User: How does a small helical protein grip a surface of helix and strand, where greasy side chains lie among charged and polar groups? The target is a bacterial muconolactone isomerase domain-containing protein, and the binder is a 70-residue minibinder.

Target: MQLMIVGEHELGRWKEIREKVSRIFNQPPPGVRILHRYATLNGNLTFAIIEAEREEEVAKLMTELSAMSRYTVYPIYEVGEREQAEVVKEESFDSMHGPI

Starting binder: MNMTPEERESFEEIYKLALKLLKSPHAPGLTESQFRVYIRVAGIQVKNLSPEIIEELIKILMKEFRKAKQ

Expert: It has to cover nonpolar surface without crowding it, while giving partners to the polar groups it buries. All structures and binding effects discussed here are computed predictions, not experimental measurements. The starting binder, our first lead, has no reliably predicted position on the target.

User: What does Tyr38Thr do, in the binder's second helix?

Expert: With the starting pose uncertain, Tyr38 has no contacts to assign. The mutation is predicted to strengthen binding, and this mutant becomes the current lead. Thr38 rests against the target's Pro75, on a strand. A compact side chain probably lets the helix settle where a large ring would obstruct it.

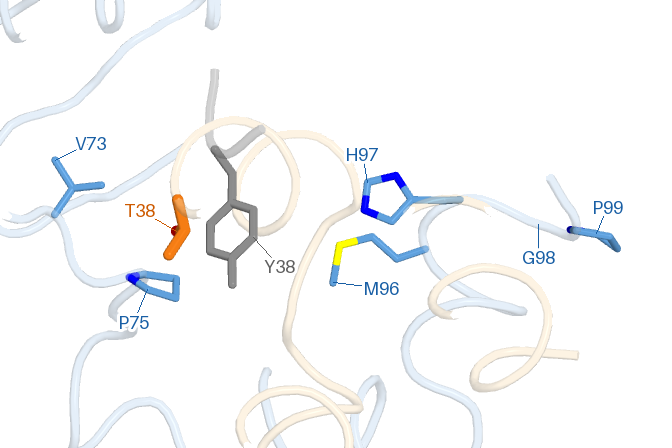
Tyr38Thr near the target's Val73, Pro75 and Met96 to Pro99, with the old side chain gray, the new one orange and target residues blue. In every panel, a dashed line is a polar contact in that particular model; a bond that most other predictions lack is treated as absent in the text.

User: And Leu17Glu, in the first helix?

Expert: Leu17 has no consistent contact with the target. Predicted binding is about the same, so the current lead stays. The pose moves, but Glu17 finds no steady partner either, which may be why exchanging a greasy side chain for a charged one matters so little.

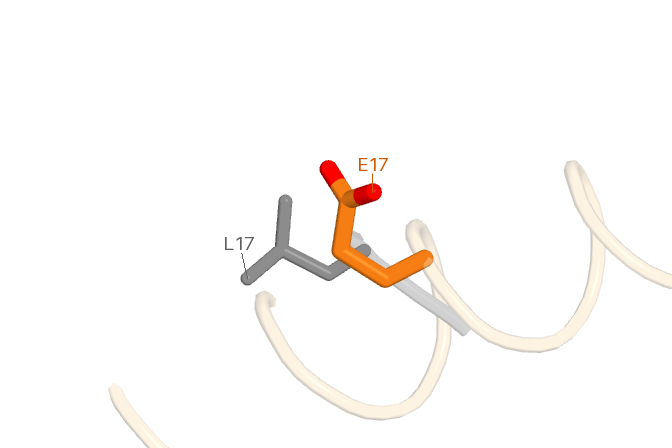
Leu17Glu, with no target residue close enough to draw.

User: What about Ile44Val, in the second helix?

Expert: Ile44 only grazes Ala59, Thr63 and Ser66 on a target helix. The mutant is predicted to bind much more weakly and is set aside. It no longer has a dependable pose. Valine is just one carbon smaller, so even this light contact may depend on isoleucine's reach.

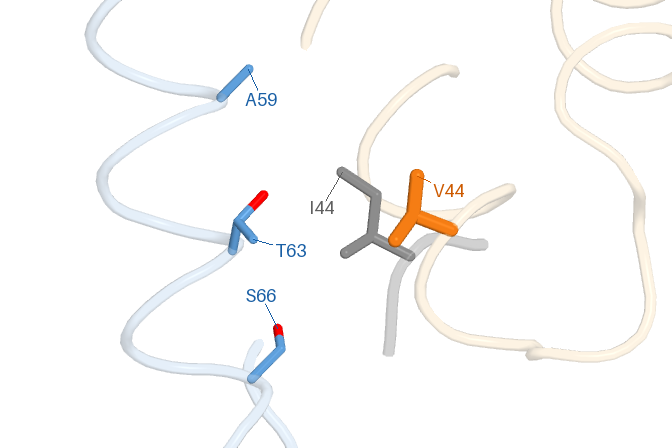
Ile44Val beside the target's Ala59, Thr63 and Ser66.

User: How does Val41Ala fare, a turn earlier on that helix?

Expert: Val41 sits against the target's Met62 and Val73, between helix and strand. Trimming it is predicted to strengthen binding, making Tyr38Thr/Val41Ala the current lead. Ala41 keeps both contacts, and the binder's Ile44 now packs against the target's Ala59. The smaller side chain seems to let the helix seat more closely.

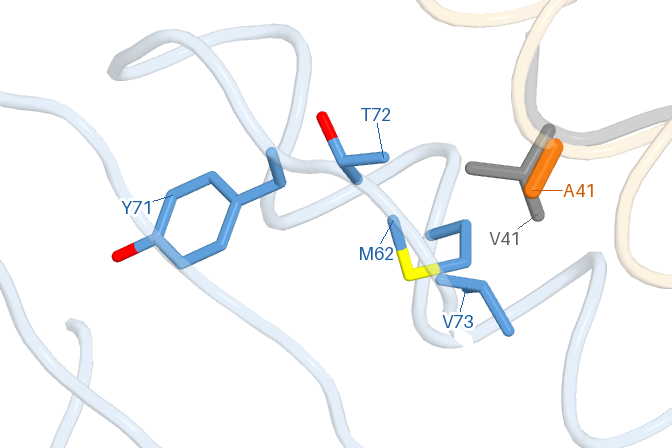
Val41Ala with the target's Met62, Tyr71, Thr72 and Val73.

User: Does Glu7Gln change anything?

Expert: Glu7, in the first helix, makes no lasting target contact. The mutant is predicted to bind about as well as the current lead, which is kept. Although the pose shifts, Gln7 also stays clear of the target, suggesting that this charge contributes little.

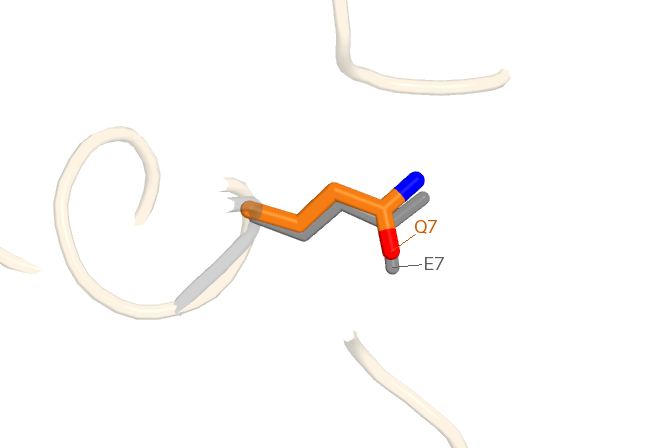
Glu7Gln, with the old binder laid onto the new pose and no target residue near enough to show.

User: What happens with Leu21Val, further along the first helix?

Expert: Leu21 leans on the target's Pro75. The mutation is predicted to weaken binding and is dropped. In a shifted pose, Val21 meets the target's Ile100 instead, and the binder's His26 stops packing against the target's Tyr77. Leucine's length probably helps reach the proline and keep the neighboring loop in place.

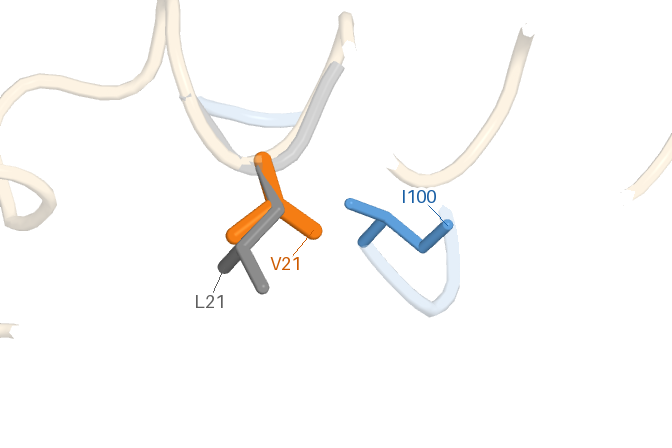
Leu21Val near the target's Ile100, with the old binder laid onto the new pose.

User: And Ser33Ile, early in the second helix?

Expert: Ser33 touches the target's Met1 and Glu55. This mutant is predicted to bind far more weakly, so the current lead stands. Ile33 keeps only Met1, the pose changes, and the binder's Val37 loses the target's Leu3. A bulky nonpolar group likely suits the space beside a carboxylate less well than a small hydroxyl does.

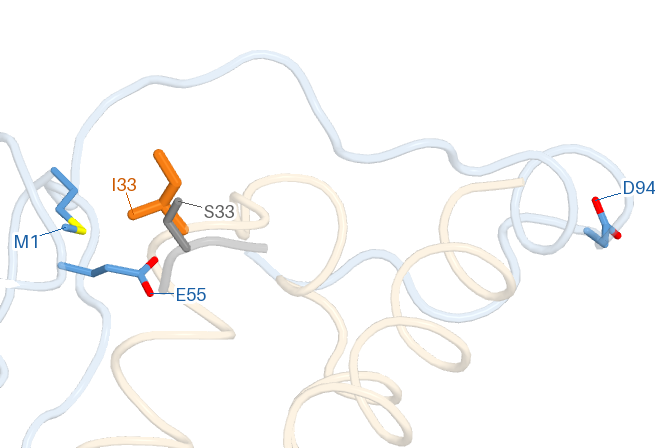
Ser33Ile with the target's Met1, Glu55 and Asp94.

User: What about its neighbor, with Glu32Ala?

Expert: Glu32 has no steady partner on the target. The mutant is predicted to bind more tightly, and Tyr38Thr/Val41Ala/Glu32Ala is now the current lead. Ala32 has no steady partner either, so contacts do not explain the gain. Alanine might stabilize the helix, or removing a negative charge might ease the approach to the target's Glu55.

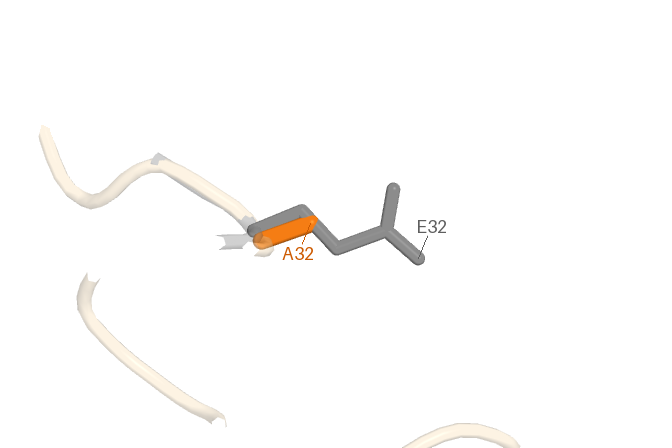
Glu32Ala, with the old binder laid onto the new pose and no target residue within drawing range.

User: How does Gln45Glu do, at the far end of the second helix?

Expert: Gln45 hydrogen-bonds to the target's Ser66 and the backbone of Tyr71, and packs against Arg70. The swap is predicted to weaken binding and is not kept. Glu45 makes the same contacts in a shifted pose, so they leave the loss unexplained. Possibly a carboxylate costs more to pull out of water, and unlike an amide it cannot donate a hydrogen bond.

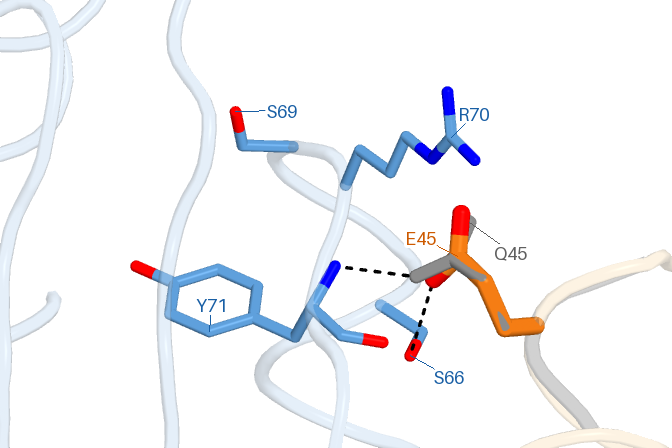
Gln45Glu among the target's Ser66, Ser69, Arg70 and Tyr71, with the old binder laid onto the new pose.

User: What does Arg36Lys do?

Expert: Arg36, on the second helix, lies against the target's Glu55 and forms a salt bridge with it. The lysine mutant is predicted to bind more weakly, leaving the current lead in place. Lys36 retains both interactions, and the binder's Arg40 even gains contact with the target's Ala59. Contacts alone don't account for this, though arginine's flat guanidinium may pair better with a carboxylate.

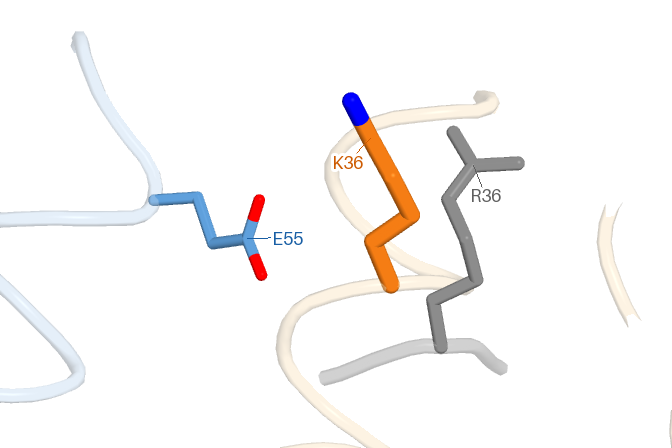
Arg36Lys beside the target's Glu55.

User: Back at position 44, what about Ile44Phe?

Expert: In the current lead, Ile44 packs against the target's Ala59. Phenylalanine is predicted to weaken binding sharply and is rejected. The binder again cannot be placed with confidence. Since the smaller valine also fares badly, the position seems to need a particular fit against the target helix.

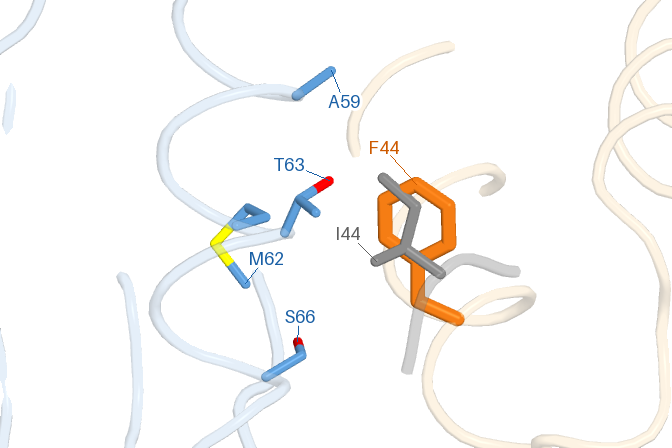
Ile44Phe with the target's Ala59, Met62, Thr63 and Ser66.

User: And Glu13Arg, a charge reversal in the first helix?

Expert: Glu13 forms no persistent contact with the target. The mutation is predicted to leave binding essentially unchanged, and the current lead remains. Arg13 gains no partner, so this position probably lies too far from the interface for its charge to matter.

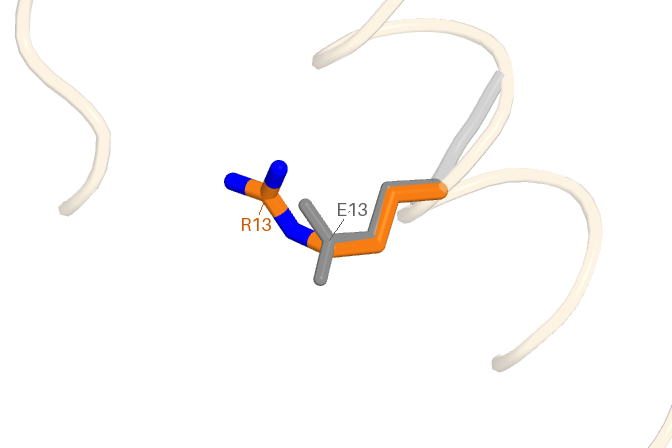
Glu13Arg, with no target residue nearby to draw.

User: What does Ile44Leu give?

Expert: It replaces the isoleucine on the target's Ala59 with an isomer. The mutant is predicted to bind much more weakly and is discarded. Leu44 meets the target's Met62 instead, and the pose shifts. New contacts from the binder's Gln34 to the target's Leu3, and from Gln45 to the target's Tyr71, do not compensate. Together, the variants suggest that isoleucine's length and branching both matter.

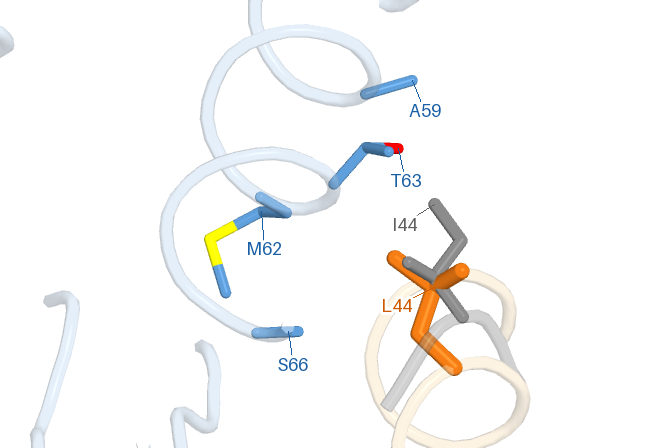
Ile44Leu against the target's Ala59, Met62, Thr63 and Ser66.

User: What if Thr38Tyr restores the original residue in the current lead?

Expert: Thr38 rests on the target's Pro75. The reversal is predicted to weaken binding greatly, so threonine stays. Tyr38 still touches Pro75, but the binder's His26 loses its hydrogen bond to the target's Tyr77. The ring may take up room that the surrounding contacts need.

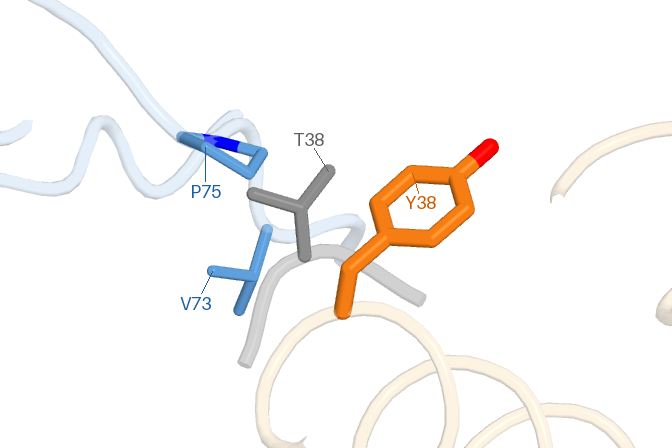
Thr38Tyr beside the target's Val73 and Pro75.

User: How about Ser50Thr, in the loop after the second helix?

Expert: Ser50 has no stable target contact. The mutant is nevertheless predicted to bind far more weakly and is not carried forward. Thr50 has no such contact either, so the interface offers no explanation. The added methyl might disturb the binder's own loop.

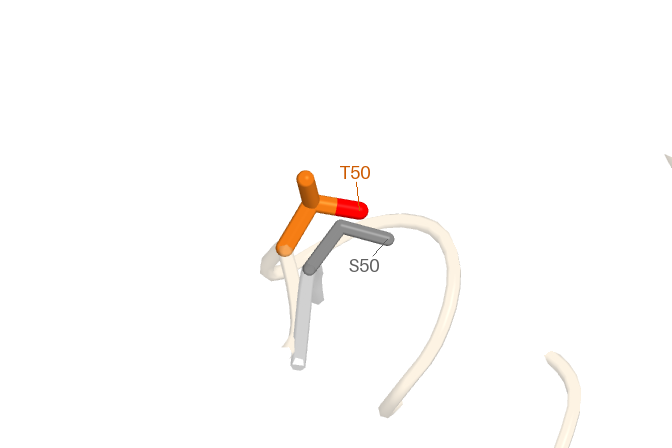
Ser50Thr, with no target residue close enough to appear.

User: And Thr38Phe?

Expert: This also replaces the threonine on the target's Pro75. It is predicted to weaken binding severely, and the current lead holds. Phe38 touches Pro75 in a displaced pose, where the binder's Gln45 gains packing with the target's Tyr71. Both aromatic residues do poorly here, which points to ring bulk more than tyrosine's hydroxyl.

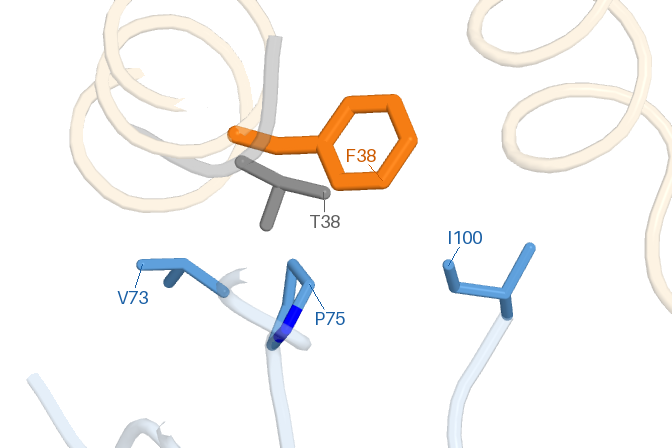
Thr38Phe with the target's Val73, Pro75 and Ile100.

User: What happens with Gln34Asn, in the second helix?

Expert: Gln34 packs against the target's Met1 and Pro75 and hydrogen-bonds to the backbones of Gln2 and Ile76. The shorter amide is predicted to weaken binding by a wide margin, so glutamine is kept. Asn34 preserves the packing but loses the hydrogen bonds, and the binder's Leu21 comes off Pro75. Asparagine apparently cannot reach those backbone groups.

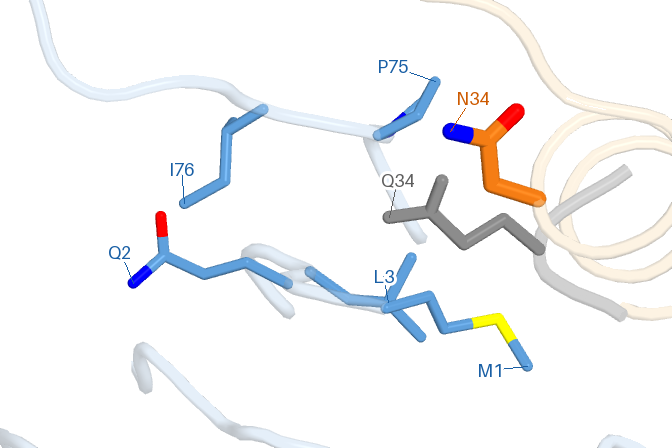
Gln34Asn among the target's Met1, Gln2, Leu3, Pro75 and Ile76.

User: What about Gly29Tyr, in the loop before the second helix?

Expert: Gly29 just brushes the target's Ala85. This mutant is predicted to bind more tightly and becomes the current lead. Tyr29 packs against Tyr77 in a target loop. The interface's edge seems to have room for a ring, which can cover surface that glycine leaves bare.

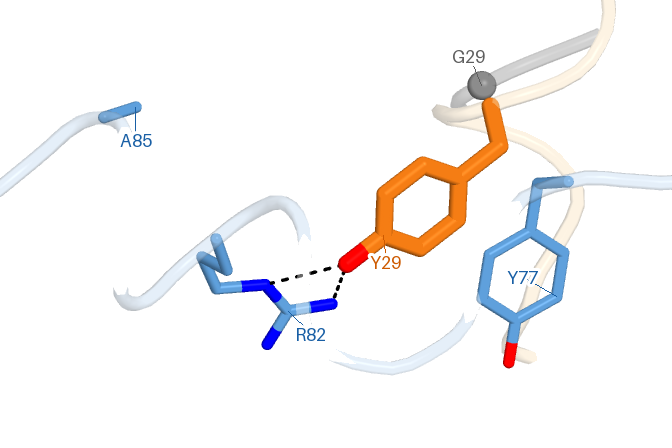
Gly29Tyr with the target's Tyr77, Arg82 and Ala85.

User: Which design is best overall?

Expert: The one carrying Gly29Tyr/Glu32Ala/Tyr38Thr/Val41Ala. It is predicted to bind far more tightly than the starting binder, with a confidently modelled interface.

Its sequence: MNMTPEERESFEEIYKLALKLLKSPHAPYLTASQFRVTIRAAGIQVKNLSPEIIEELIKILMKEFRKAKQ

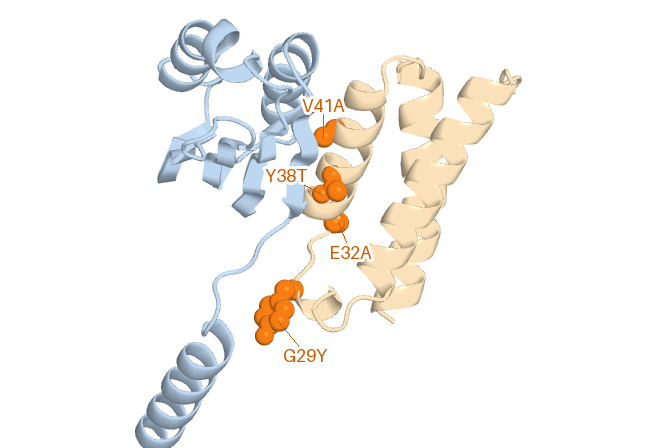
The whole final complex, with the target pale blue, the binder pale orange and side chains that differ from the start as orange spheres.

User: So what does this target want from a binder?

Expert: The predictions favor a closely seated helix with compact residues in the middle: Thr38 on the target's Pro75, and Ala41 on its Met62 and Val73. Beside them, the binder's Val37 covers the target's Met1, Leu3 and Val58, while position 44 prefers isoleucine against Ala59.

Polar residues hold the ends. The binder's Gln34 reaches the target backbone at Gln2 and Ile76, and its neutral Gln45 bonds to Ser66 and the Tyr71 backbone, with Lys47 also engaging the Ser66 backbone. The target's Glu55 takes a hydrogen bond from the binder's Ser33 and salt bridges from Arg36 and Arg40. At the edge, the binder's Leu21 and Leu30 cover the target's Pro75, and His26 and Tyr29 meet its Tyr77.

The predictions disfavor rings at binder position 38, a bulky nonpolar residue at 33, shorter side chains at 21 and 34, lysine at 36, glutamate at 45, and valine, leucine or phenylalanine at 44. Away from the interface, positions 7, 13 and 17 tolerate the changes tried, while the predictions favor alanine over glutamate at 32 and serine over threonine at 50.